Student: The target is a bacterial MobA/VirD2-like nuclease domain-containing protein, possibly just one domain of it: MKGMNRIKRGTGFRGALDYVFGRDAAHKDEPGELIGGNMSGTDVRQLSREFAAVRALRPDIGKPVWHNSLRLPAGETLPPERWKTLCDDYMQRMGFTPDHPRCYVMHNDAQGQHIHVLASRVSATGAV

The starting binder is a nanobody, numbered sequentially along its chain: QVQLQESGGGLVQPGGSLTLSCAASGYTSSINQTGWFRQAPGKENEGVAAINTRSRSTTYADSVKGRFTISRDNAKDTVYLRMNSLKPEDTAIYYCASVRLSRSRGKILVYWGQGTQVTVSS

Where do they meet?

Tutor: At a helical stretch of the target including A53, V54 and L57, and at loops around its N38, P59, D99 and A124. All structures and binding effects here are computed, not measured in a laboratory.

Student: Taking that nanobody as the reference, what does G106L in CDR3 do?

Tutor: The predicted effect is neutral, so the reference stays. Leucine, like glycine, only grazes target N38, although binder R105 gains a salt bridge to target D99.

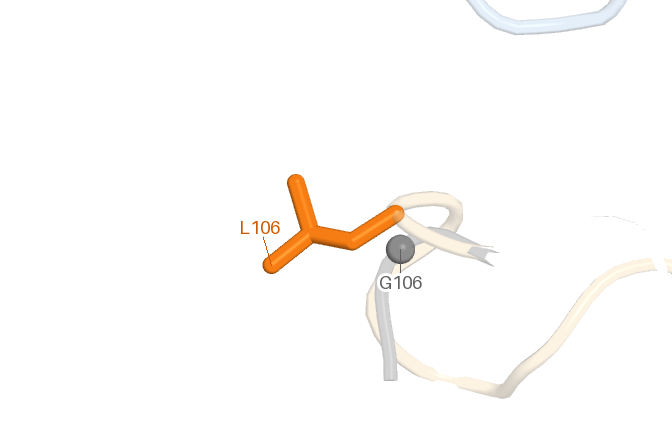
G106L, with old side chains gray and new ones orange throughout; target residues, blue elsewhere, are too distant to appear. These views use one predicted model apiece and draw its polar contacts as dashes; the discussion ignores those that don't recur across predictions.

Student: What about A50D, K107V and I108V?

Tutor: This mutant ranks far worse. The original residues touch target L57, N38 and, through binder I108, several loops. The mutant cannot be placed reliably, so its contacts are unknown; putting a charge against L57 is one possible cost.

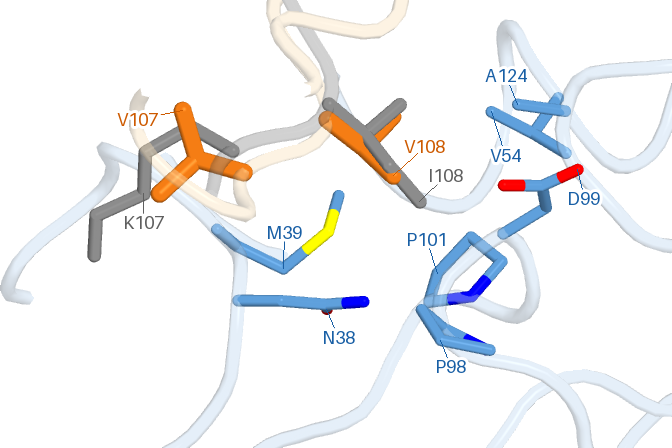
I108V and K107V near target N38, M39, D99, P101 and A124.

Student: And Q33N, R105I and I108Q?

Tutor: The calculation strongly disfavors them. Binder Q108 keeps the backbone hydrogen bond to target N38 and adds one to S40, but loses isoleucine's packing against N38, M39, D99 and A124. That loss plausibly matters, though binder N33 also shifts a hydrogen bond from target T125 to A124.

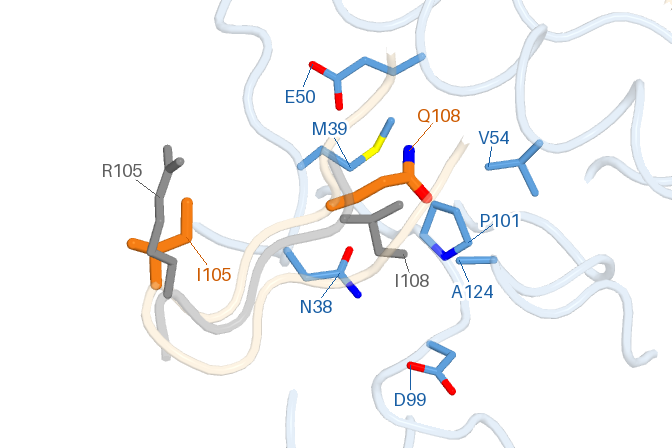
I108Q and R105I with target N38, M39, D99, P101 and A124.

Student: How do T59V, L101F and G106P fare?

Tutor: They rank about level with the reference and are dropped. Binder V59 trades a hydrogen bond to target L57's backbone for contact with P59, while binder F101 reaches target P98 as well as D99.

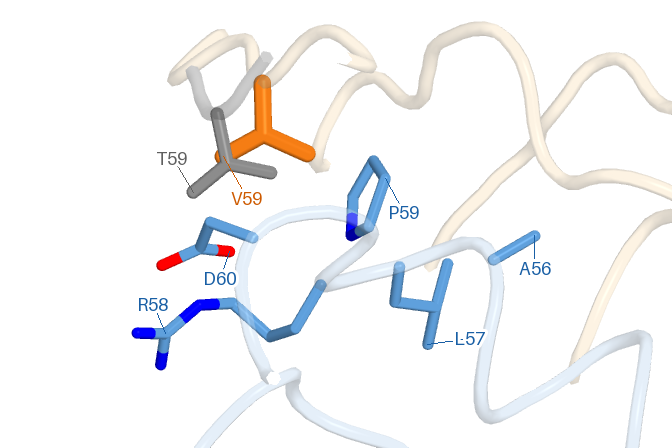
T59V beside target L57, R58 and P59.

Student: What does V110Q do?

Tutor: Its predicted effect is negative. Glutamine still lies against target E50 and A53, but binder I108 loses target M39. A compact, nonpolar side chain seems to suit this helix surface better.

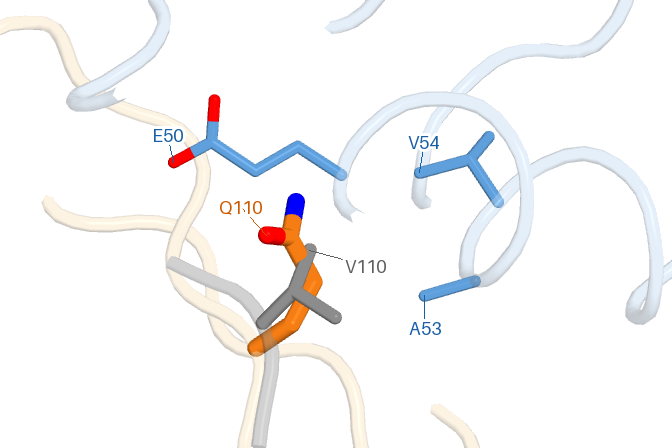
V110Q beside target E50, A53 and V54.

Student: And Q33A in CDR1?

Tutor: It ranks better and becomes the reference. Alanine keeps the contact with target L57 while giving up glutamine's packing and hydrogen bond at T125. Perhaps that bond does not repay the cost of burying a larger polar group.

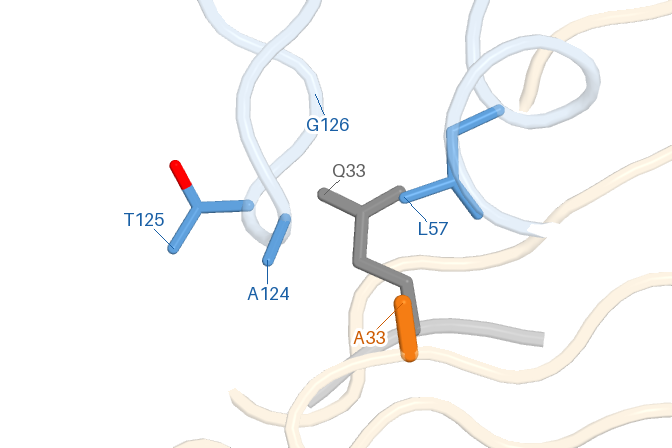
Q33A with target L57, A124 and T125.

Student: What about S30G, N52L and L101I?

Tutor: The calculation favors them, and all are carried forward. Binder L52 gives up a hydrogen bond to target T125 and only brushes T125 and L57. Binder I101 keeps target D99 and A124, position 30 has no lasting contact, and binder N32 gains a hydrogen bond to A124's backbone. No single substitution can be credited.

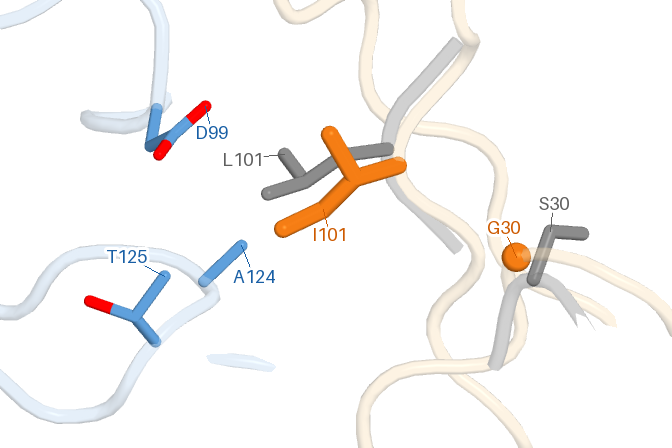
L101I and S30G with target D99, A124 and T125.

Student: How about A33T, A50S and R105D?

Tutor: By the model, this mutant is much less likely to bind. Binder T33 and S50 add hydrogen bonds to the backbones of target A124 and L57, but binder N32 loses its own to A124. Hydroxyls may suit the nonpolar surroundings of L57 poorly. Position 105 makes no steady contact either way.

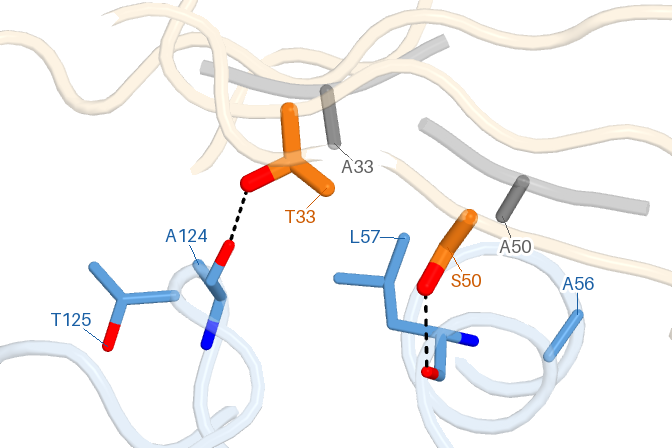
A33T and A50S near target L57, A124 and T125.

Student: And N32D, I101L and L109D?

Tutor: The predicted effect is negative. Binder D32 loses the hydrogen bond to target A124, perhaps because aspartate lacks asparagine's donor group. Contacts at 101 and 109 are unchanged, though those substitutions may contribute.

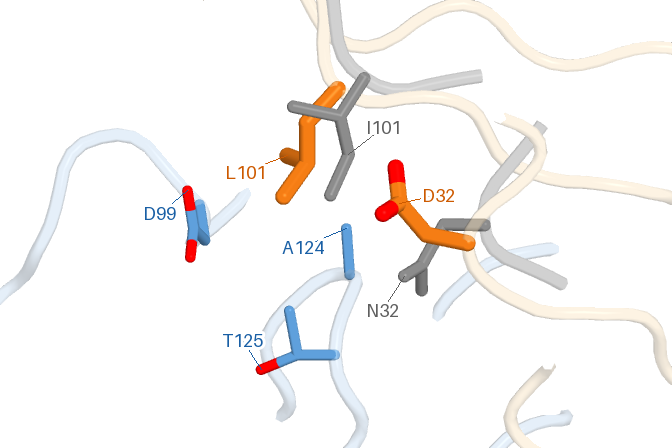
I101L and N32D with target D99, A124 and T125.

Student: What comes of L52N, V99I and I101L?

Tutor: The ranking hardly moves, so the reference stands. Binder I99 extends from target A53 and V54 to L57, while binder N52 loses its faint touch on L57. Gains and losses may cancel.

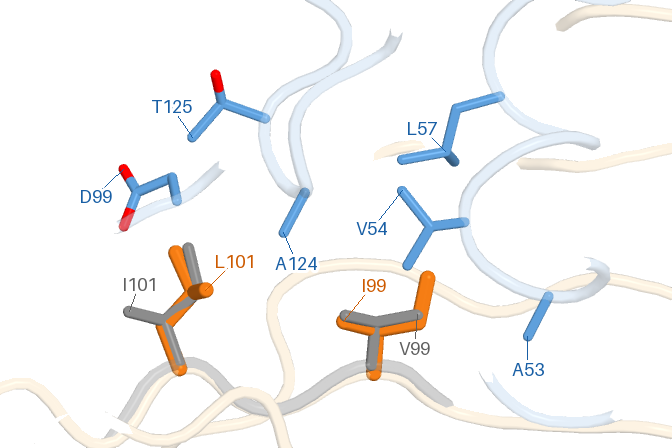
V99I and I101L with target A53, V54, L57, D99 and A124.

Student: And T59S, R105Y and G106A?

Tutor: The calculation is indifferent, and none is kept. Binder S59 stays against target P59 and adds hydrogen bonds to the backbone of A56 and L57. The other two positions remain peripheral.

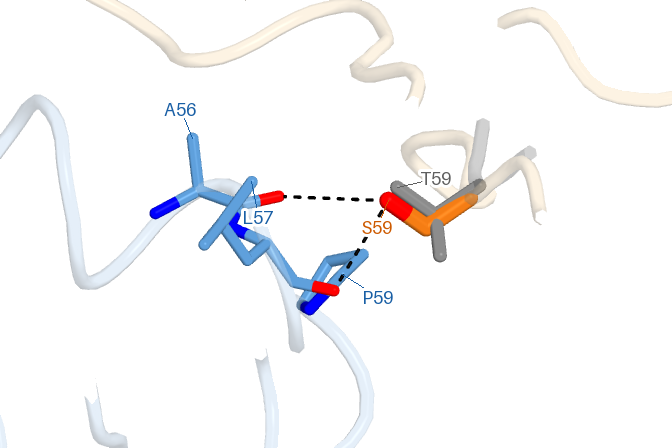
T59S beside target A56, L57 and P59.

Student: What about S57R, V99I and L109Y?

Tutor: This mutant ranks better and is the new reference. The larger binder I99 again reaches target L57, and binder T59 gains a hydrogen bond to target A56, but both also appear in the earlier, neutral V99I mutant. Binder Y109 only skims target S40, and binder R57 approaches the like-charged target R58, so the contacts leave the gain unexplained.

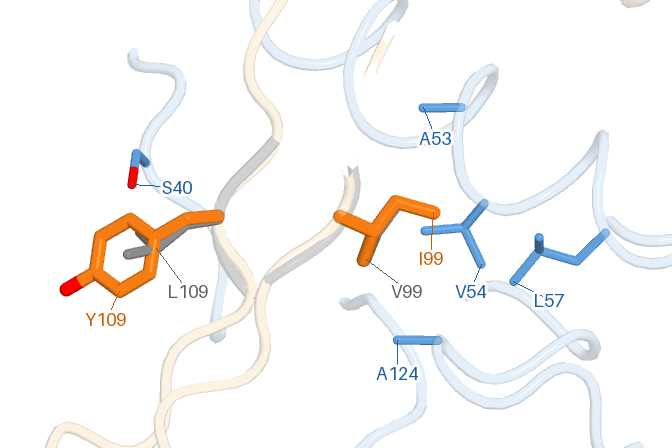
V99I and L109Y with target S40, A53, V54 and L57.

Student: How do T59F, I101L and R103F do?

Tutor: The predicted effect is strongly negative. Binder F59 loses the hydrogen bond to target A56 and shifts from P59 to L57 and R58, while binder L52 and I99 lose helix contacts. Binder F103 loses arginine's salt bridge to target D99. Crowding by the ring at 59 is a possible cause.

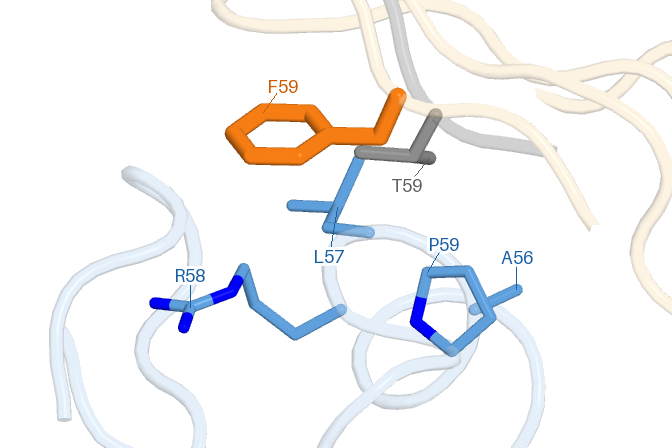
T59F beside target A56, L57, R58 and P59.

Student: And R103P, I108P and Y109G?

Tutor: They rank far worse. Proline has no backbone NH, and binder P108 loses the backbone hydrogen bond with target N38, along with contacts to D99, P101 and A124. Binder K107 lets go of target N38 and M39, and the salt bridge from 103 disappears. This stretch of CDR3 probably loses its fit.

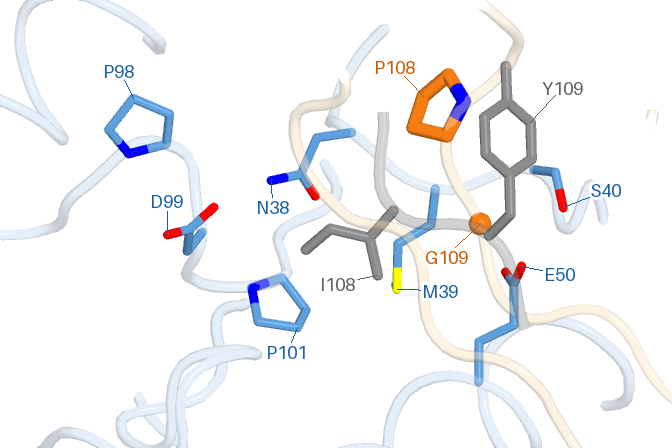
I108P and Y109G near target N38, M39, S40, D99 and P101.

Student: What about N32S, R103N and K107V?

Tutor: The predicted effect is neutral, leaving the reference in place. Binder S32 preserves the hydrogen bond to target A124. Binder V107 rests against target M39 and S40 without lysine's hydrogen bond. The salt bridge from 103 is lost again, suggesting that it is dispensable.

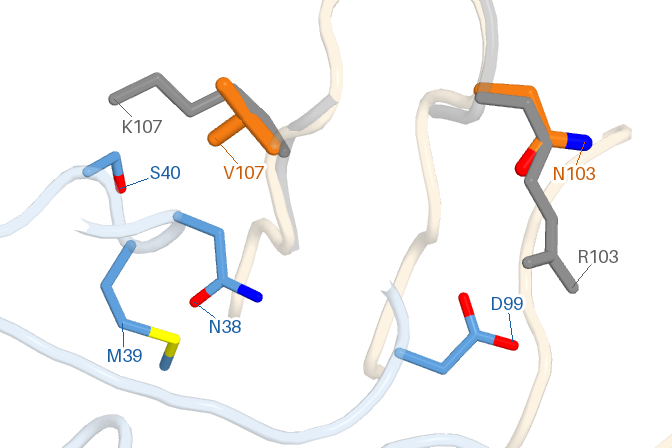
K107V and R103N with target N38, M39, S40 and D99.

Student: Which design is best overall?

Tutor: The one carrying S30G, Q33A, N52L, S57R, V99I, L101I and L109Y, which ranks far better than the start and has a confidently predicted interface: QVQLQESGGGLVQPGGSLTLSCAASGYTSGINATGWFRQAPGKENEGVAAILTRSRRTTYADSVKGRFTISRDNAKDTVYLRMNSLKPEDTAIYYCASIRISRSRGKIYVYWGQGTQVTVSS

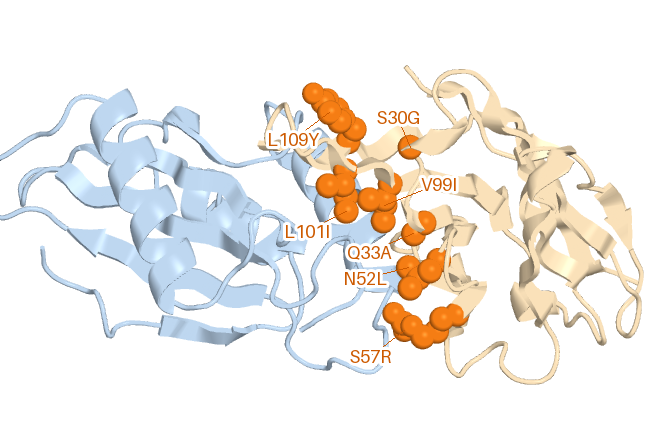
The final complex, target pale blue and binder pale orange, with substituted side chains as orange spheres.

Student: What does this target want from a binder?

Tutor: The predictions favor nonpolar cover for the target helix around A53 and L57: small alanines at binder 33 and 50, with F37, L52, I99 and V110 alongside and W112 against target R49. At the target loops, they favor binder I108, whose backbone pairs with target N38 while its side chain reaches P101 and A124. A neutral hydrogen-bond donor seems to suit binder 32, and a small side chain 59.

They disfavor glutamine at binder 33 and 110. Less certainly, since the substitutions come in groups, they argue against polar residues at 50, aspartate at 32, an aromatic ring at 59 and replacing I108. Extra hydrogen bonds alone do not reliably improve predicted binding.